# A nanobody against a response regulator

The surface this nanobody covers is made of a helix, the residues leading into it, and a neighbouring loop that runs into another helix. It mixes aromatic rings and prolines with charged side chains. The target is a response regulator transcription factor from Alphaproteobacteria, possibly just one domain of it.

Target sequence: MAGGMTALLVVEDDPFQRETVCAYLAGQGFAVEGVGDGAAFRAAVAQAMPDAALVDIGLPGEDGFSLARWLRAQSPTVGIIMLTAASDLVDRVVGLESGADDYVTKPFEPRELLARLRAVMRRAGPEGARPAAAAA

Starting nanobody: QVQLVESGGGLVQAGGSLRLSCAASGSISSILGMGWYRQAPGKQRELVAAITKNGKLYYADSVKGRFTLSRDNAKNTVYLQMNSLKPEDTAVYYCNVQADTIYWGQGTQVTVSS

A model of the two together, with the target as the first chain:
């Protein structure tokens, strides 16, 4: 990994939403790749482990929770944000057990997504959590 | 803030045509893409057609060759020309604008009678 750009992998089956979120995040300085299904997601991870992934729960074929579990098994440090439908409380509980770090309800604001992504990256980074209360 | 004004829906016989329009007003520099989704009774909302800021076009397989999306950048307006309409195209059509947040229109009914 070059020391400048955070690598993101997005899996989202809606190609318009995938393109716009990837364009937004690329404009924020991330190296972003978007894929449309779980098979493409697994192939992309096999080629290069991202620093963080955005995983849609409602993918065709393979559910996003299975992808999140698989990705967490590949890397304990990768950031994982699930993209969920509104009012999916059961999905959120299952997602926490899958190793995801945070959730964003669709339709999401791009700025909210960015803020949550940055928070996840701070917690999942090499130094761990921010030193807010442990400065002694 | 972005405000969406949709028009052009209605009742049409199978084989007919309709043209939908959606005009976005407000902060134009923040728009990443515009397009149309539709939702039939008892079904999930689905992408119909969309265009990104950079001009990339998306169409659902079910409408390719029959629907054409076009954009007037001077008016921040997208048009959906719907030809060869079928009863299965019956749905509420929603304008969607992706920007610093996601905006949805109130929806316009398209009904295609056999």
């Amino acid at each position: 990994m070059a020391g400048g750009m955070t690598a993101l992998l997005v899996v989202e089956d809606d190609p318009f939403q995938r393109e716009t979120v990837c364009a937004y995040l690329a404009g924020q300085g991330f190296a972003v790749e978007g894929v449309g299904d779980g098979a493409a997601f697994r192939a992309a991870v096999a080629q290069a482990m991202p620093d963080a992934a955005l995983v849609d729960i409602g993918l065709p074929g393979e559910d996003g929770f299975s992808l999140a579990r698989w990705l967490r098994a590949q890397s304990p440090t990768v950031g994982i944000i699930m993209l969920t439908a509104a009012s999916d409380l059961v999905d959120r509980v299952v997602g926490l057990e899958s190793g995801a770090d945070d959730y964003v309800t669709k339709p999401f604001e791009p700025r909210e997504l960015l803020a949550r992504l940055r928070a996840v990256m701070r917690r999942a980074g090499p130094e761990g959590a921010r030193p807010a209360a442990a400065a002694a | 803030q972005v405000q969406l004004v949709e028009s052009g829906g209605g009742l049409v016989q199978a084989g007919g045509s309709l043209r939908l329009s959606c005009a976005a007003s407000g902060s134009i520099s923040s728009i990443l893409g515009m397009g149309w989704y539709r939702q039939a009774p008892g079904k999930q909302r689905e992408l119909v057609a969309a265009i990104t800021k950079n001009g990339k076009l998306y169409y659902a397989d079910s409408v390719k060759g029959r629907f054409t999306l076009s954009r007037d950048n001077a008016k921040n307006t997208v048009y959906l020309q719907m030809n060869s309409l079928k009863p299965e195209d019956t749905a509420v059509y929603y304008c969607n604008v992706q920007a610093d947040t996601i905006y949805w229109g109130q929806g316009t009914q398209v009904t295609v009678s056999s």

Every structure and effect described here is a model's prediction, plausible but untested by experiment. Numbering runs sequentially along each chain, without an antibody scheme.

At the start, binder Tyr37, Leu47, Ala50, Thr52, Tyr58 and Gln98 surround target Phe16, while the binder's CDR3 loop reaches target Pro107 and Glu109. Each mutant is built on the working design, the best so far, and compared with it. All changes are in the binder.

## Ala50Met, Ala99Asp, Asp100Lys and Ile102Thr

Ala50 rests on target Phe16 and Ile102 on target Pro107. Ala99 and Asp100 graze target Pro110, and Asp100 also Arg111. For this mutant, predicted affinity falls sharply. No reliable pose emerges. Methionine may crowd Phe16, and lysine may repel Arg111.

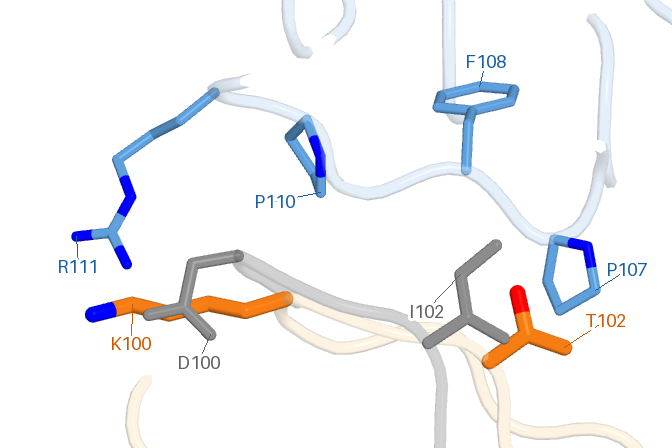
Asp100Lys and Ile102Thr near target Pro107, Phe108, Pro110 and Arg111, with old side chains gray, new ones orange and target residues blue. Throughout, dashed lines are the polar contacts of just the one model drawn; only those that persist from model to model count as bonds in the text.

## Asn96Lys and Ala99Tyr

Asn96 brushes target Phe16, and Ala99 target Pro110. Calculations indicate that this pair strongly disfavors complex formation. The model cannot place the binder confidently, perhaps because both replacements need more room.

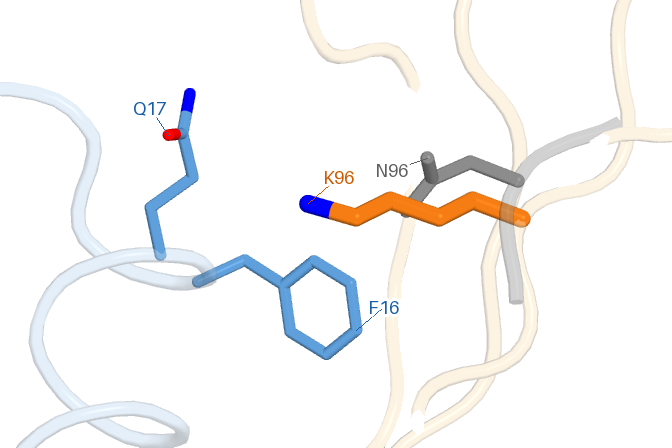
Asn96Lys beside target Phe16 and Gln17.

## Leu32Val and Thr101Glu

Leu32 spans target Thr20 and Tyr24, and Thr101 lies against target Glu109. Here, predicted binding gets much worse. The shorter Val32 keeps Thr20 but loses Tyr24. Glu101 forms a salt bridge with target Arg111 but sits near the like-charged Glu109, so repulsion and lost packing may outweigh the gain.

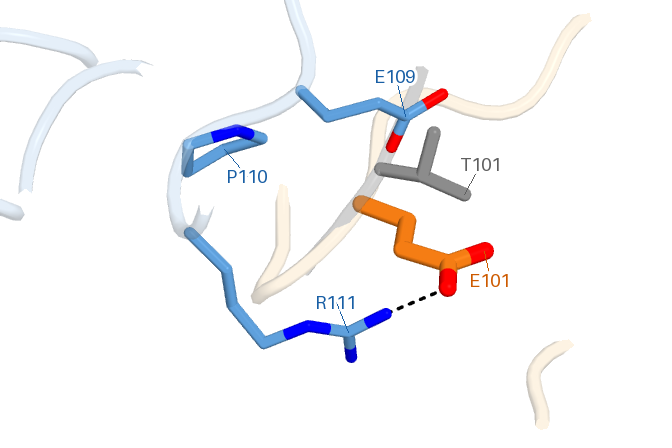
Thr101Glu with target Glu109, Pro110 and Arg111.

## Leu32Phe and Gly33Pro

Leu32 contacts target Thr20 and Tyr24, while Gly33 skims target Phe16. The binding outlook is likely very negative. No dependable pose is found. Proline restricts the backbone far more than glycine and could distort CDR1, or the ring at 32 may not fit.

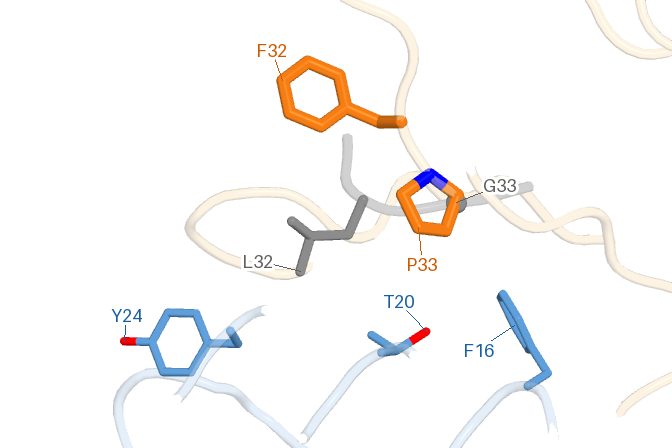
Gly33Pro and Leu32Phe near target Phe16, Thr20 and Tyr24.

## Ala99Ser, Asp100Glu, Thr101Tyr and Ile102Asn

Ala99 and Asp100 lightly touch target Pro110, and Asp100 also Arg111. Thr101 meets target Glu109, and Ile102 target Pro107. Predicted affinity following these changes increases, and this mutant becomes the working design.

Ser99 still only grazes Pro110. Glu100 lies against target Tyr24 and holds Arg111 through both a salt bridge and a backbone-to-backbone hydrogen bond. Tyr101 covers Glu109 and Arg111. Asn102 hydrogen-bonds to the backbone of target Phe108, and its own backbone bonds to Glu109. This polar network probably anchors CDR3, though no single change can take the credit.

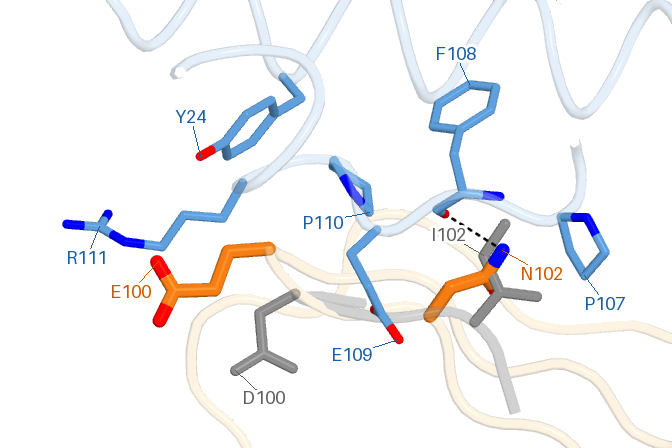
Asp100Glu and Ile102Asn with target Tyr24 and Pro107 through Arg111.

## Gly33Asn, Thr52Tyr, Ser99Leu and Tyr101Phe

Gly33 skims target Phe16 and Thr20, and Thr52 rests on Phe16 and Glu19. Ser99 brushes target Pro110, while Tyr101 covers Glu109 and Arg111. For this mutant, expected affinity drops steeply. The model settles on no pose, possibly because the added bulk at 33, 52 and 99 prevents a close approach.

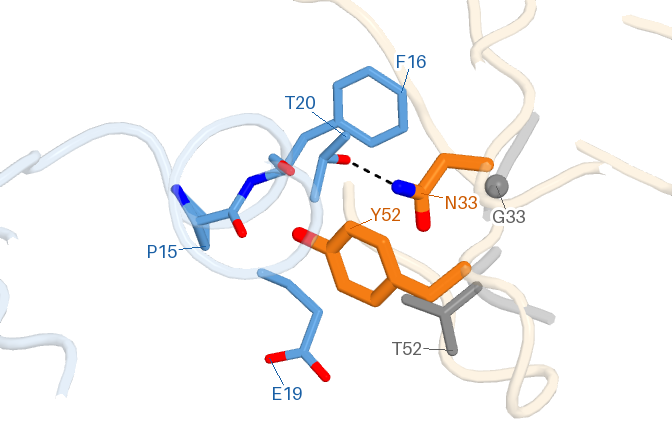
Thr52Tyr and Gly33Asn near target Pro15, Phe16, Glu19 and Thr20.

## Thr52Val and Gln98Val

Thr52 contacts target Phe16 and Glu19. Gln98 presses on target Phe16 and Thr20 and hydrogen-bonds to Gln17 and Thr20. Calculations indicate that the pair favors complex formation, so both valines join the working design.

Each valine keeps its predecessor's packing partners, although the glutamine's hydrogen bonds disappear and binder Tyr58 leaves Phe16. Compact nonpolar groups probably suit the aromatic ring well enough to repay those losses.

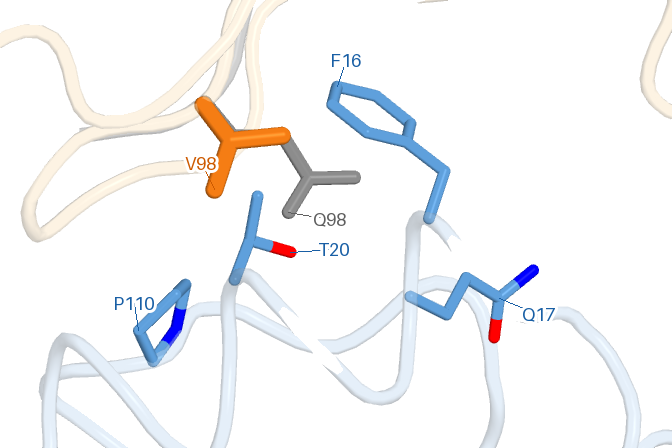
Gln98Val with target Phe16, Gln17, Thr20 and Pro110.

## Ala50Leu, Ser99Arg, Tyr101Phe and Asn102Lys

Ala50 meets target Phe16, and Ser99 grazes target Tyr24 and Pro110. Tyr101 covers target Glu109 and Arg111, while Asn102 bonds to Phe108 and Glu109. Modelled binding gets far worse, with no trustworthy pose. Crowding at 50 and 99, or loss of the asparagine side chain, could be responsible.

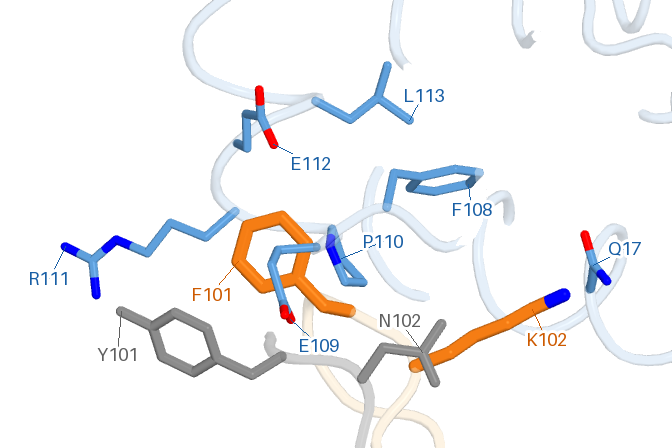
Asn102Lys and Tyr101Phe overlaid on the working design's pose, near target Phe108 through Leu113.

## Tyr58Met and Asn96Tyr

Tyr58 lies on target Pro15 and Glu19, and Asn96 brushes target Phe16. The predicted outlook for binding is strongly negative.

Met58 keeps both partners, both new residues reach Phe16, and binder Lys56 gains a salt bridge to Glu19. However, binder Leu47 loses target Asp14, and binder Tyr101 loses target Arg111. These contacts do not readily explain so large a decline.

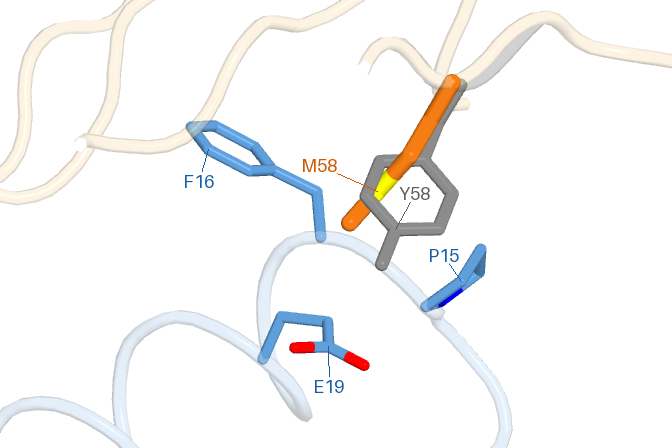
Tyr58Met with target Pro15, Phe16 and Glu19.

## Ile28Thr, Met34Arg, Asn54Ser and Glu100Asp

Ile28 has no lasting target contact, Met34 skims target Phe16, and Asn54 skims target Glu19. Glu100 engages target Tyr24 and Arg111. Computed affinity after these changes decreases.

Asp100 keeps Tyr24 and the backbone bond but lacks the salt bridge here. Thr28 and Ser54 make no steady contact, and Arg34 only grazes Phe16. Binder Leu32 also loses target Thr20, and Leu47 loses target Asp14, so the cost may be shared.

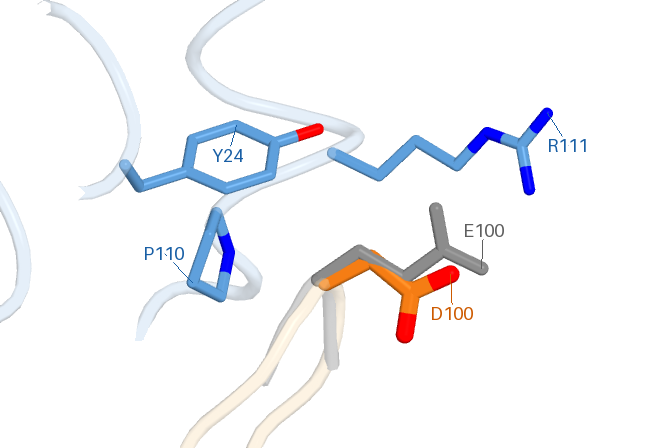
Glu100Asp with target Tyr24, Pro110 and Arg111.

## Leu32Pro, Ala50Val, Glu100Lys and Tyr101Phe

Leu32 spans target Thr20 and Tyr24, and Ala50 meets target Phe16. Glu100 holds target Tyr24 and Arg111, and Tyr101 covers Glu109 and Arg111. Predicted affinity falls greatly.

The binder adopts a different pose. Lys100 pairs with target Glu12, Asp13 and Asp56, near the like-charged Lys106. Pro32 meets target Asp63 and Phe65, Val50 meets Leu89 and Arg92, and Phe101 finds no steady partner. Reversing the charge opposite Arg111 may help dislodge the original arrangement.

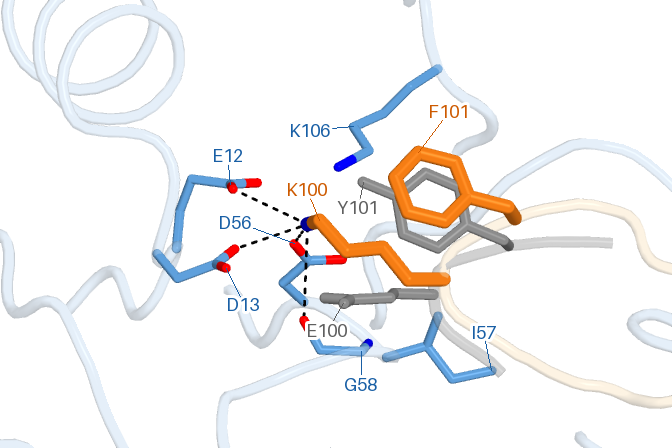
Glu100Lys and Tyr101Phe, with the old binder overlaid on the new pose, near target Glu12, Asp13, Asp56 and Lys106.

## Leu32His, Met34Phe, Ser99His and Asn102Tyr

Leu32 contacts target Thr20 and Tyr24, and Met34 grazes Phe16. Ser99 brushes target Tyr24 and Pro110, while Asn102 bonds to Phe108 and Glu109. Calculations indicate that this set heavily disfavors binding. No convincing pose results, perhaps because the new rings cannot all be accommodated.

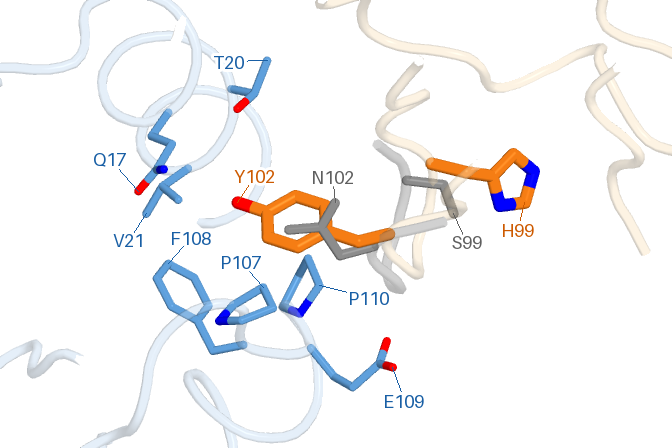
Asn102Tyr and Ser99His near target Gln17, Thr20 and Pro107 through Pro110.

## Val52Phe and Val98Ala

Both valines rest on target Phe16, with Val52 also on Glu19 and Val98 on Thr20. Predicted binding gets worse. Those contacts survive, Phe52 adds Thr20, and binder Asn96 now presses on Phe16. The contacts alone do not explain the result, though alanine may fill its space less well.

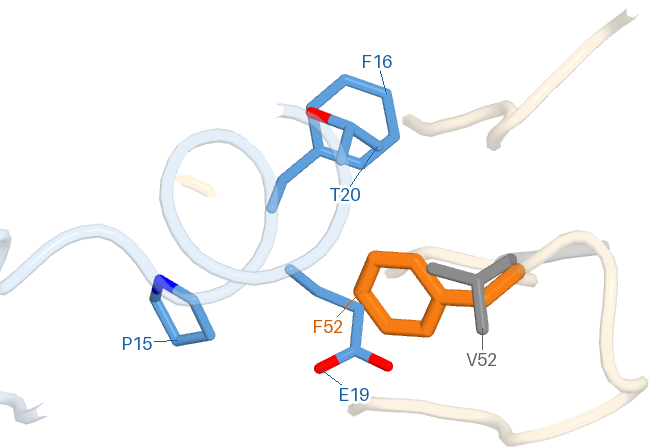
Val52Phe with target Pro15, Phe16, Glu19 and Thr20.

## Leu32Glu, Gly35Arg, Tyr58Gln and Val98Ala

Leu32 spans target Thr20 and Tyr24, and Gly35 skims Phe16. Tyr58 lies on target Pro15 and Glu19, and Val98 on Phe16 and Thr20. The binding outlook is likely very poor. The model offers no secure pose, plausibly because charged and polar groups now face a largely nonpolar patch.

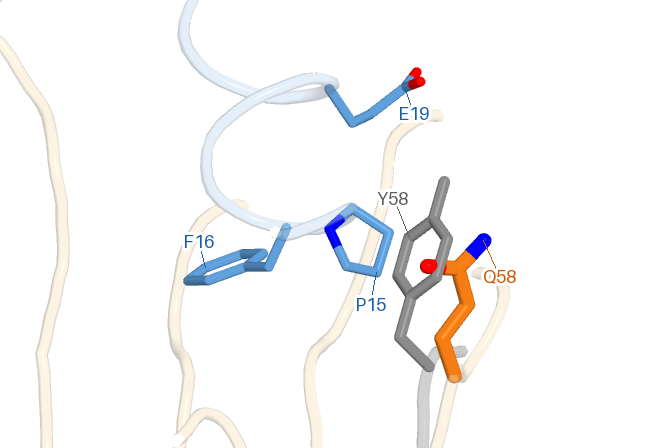
Tyr58Gln overlaid on the working design's pose, beside target Pro15, Phe16 and Glu19.

## Ser99Pro and Tyr101Arg

Ser99 grazes target Tyr24 and Pro110, and Tyr101 covers target Glu109 and Arg111. Expected affinity decreases markedly, and no pose is reliable. Proline may bend CDR3 out of shape, while arginine, though complementary to Glu109, could repel Arg111.

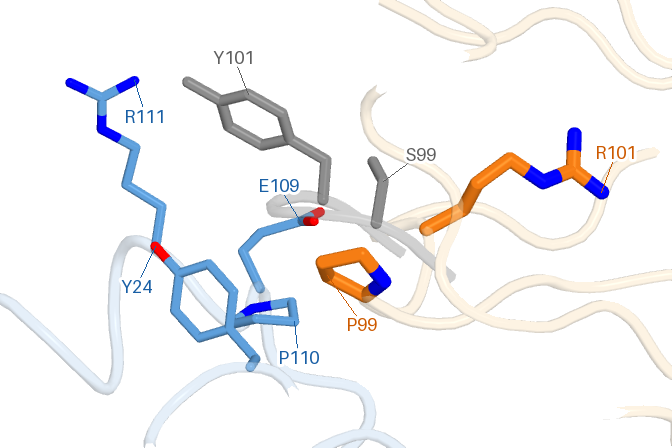
Ser99Pro and Tyr101Arg overlaid on the working design's pose, near target Tyr24, Glu109, Pro110 and Arg111.

## Met34Ile, Asn54Asp, Tyr58Thr and Val98Thr

Met34 brushes target Phe16, and Asn54 target Glu19. Tyr58 contacts target Pro15 and Glu19, and Val98 contacts Phe16 and Thr20. For this mutant, modelled affinity falls a long way.

Thr58 keeps only Pro15, and Thr98 only Thr20. Ile34 still grazes Phe16, and Asp54 has no steady partner. A new salt bridge from binder Lys56 to Glu19 apparently cannot offset the thinner packing.

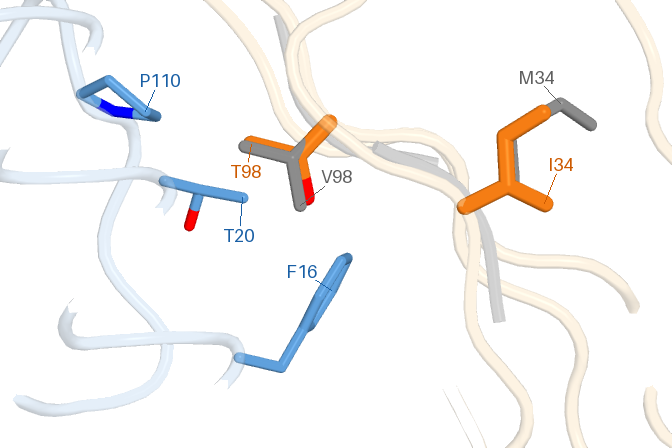
Val98Thr and Met34Ile with target Phe16, Thr20 and Pro110.

## Ser30Gly, Met34Arg, Val52Thr and Glu100Asp

Ser30 has no lasting contact, Met34 skims target Phe16, and Val52 meets Phe16 and Glu19. Glu100 engages target Tyr24 and Arg111. Calculations indicate that these changes disfavor complex formation.

The contacts offer little explanation: all persist, and binder Tyr58 regains Phe16. Asp100 makes the salt bridge this time, so aspartate can reach Arg111. Both mutants pairing Met34Arg with Glu100Asp decline, leaving their effects entangled.

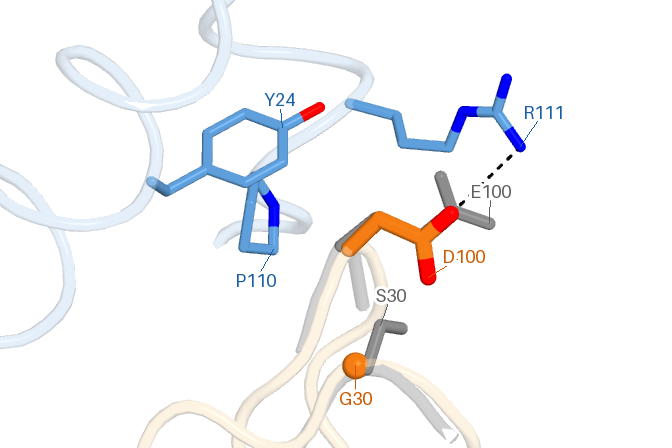
Glu100Asp and Ser30Gly, shown with target Tyr24, Pro110 and Arg111.

## Leu32Gly and Ser99Tyr

Leu32 spans target Thr20 and Tyr24, and Ser99 brushes Tyr24 and Pro110. Predicted binding gets much worse, without a credible pose. Glycine removes the side chain that covers the helix, and tyrosine probably overfills position 99.

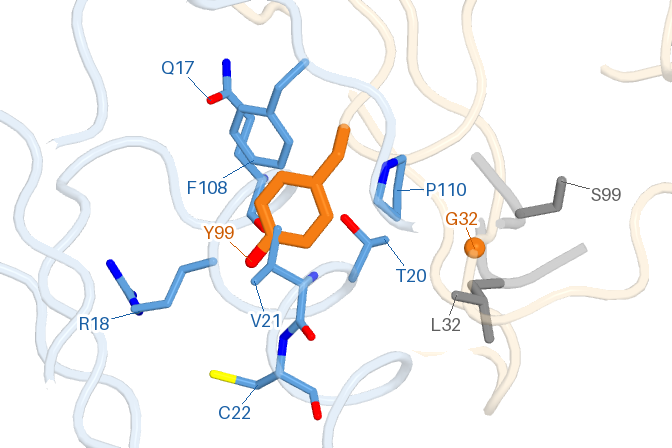
Ser99Tyr and Leu32Gly overlaid on the working design's pose, near target Gln17, Thr20, Val21, Phe108 and Pro110.

## The final design

The best design carries Thr52Val, Gln98Val, Ala99Ser, Asp100Glu, Thr101Tyr and Ile102Asn. It is predicted to bind far better than the starting nanobody, and its interface is modelled with confidence.

Final sequence: QVQLVESGGGLVQAGGSLRLSCAASGSISSILGMGWYRQAPGKQRELVAAIVKNGKLYYADSVKGRFTLSRDNAKNTVYLQMNSLKPEDTAVYYCNVVSEYNYWGQGTQVTVSS

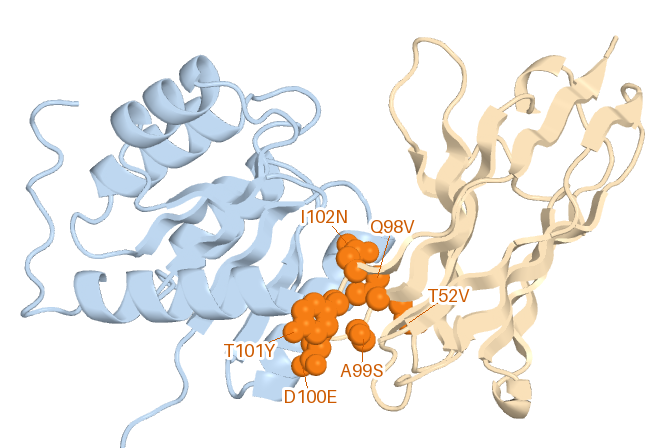
The final complex, with the target pale blue, the binder pale orange and side chains that differ from the start as orange spheres.

## What this target wants

The predictions favor a close, mostly nonpolar fit around target Phe16, supplied by binder Tyr37, Leu47, a small Ala50 and valines at 52 and 98. Binder Tyr37 also hydrogen-bonds to target Asp14, Tyr58 covers target Pro15 and Glu19, and Leu32 spans target Thr20 and Tyr24.

Along target Pro107 to Arg111, they favor an acid at binder position 100, preferably glutamate, with tyrosine at 101 and a hydrogen-bonding asparagine at 102. Binder Trp104 rests on Pro107.

They argue against replacing binder Leu32 or Tyr58, enlarging Gly33 or Ala50, going beyond alanine or serine at 99, and placing lysine at 100 or a charge at 101. Because every mutant combines changes, these preferences are inferences from recurring patterns.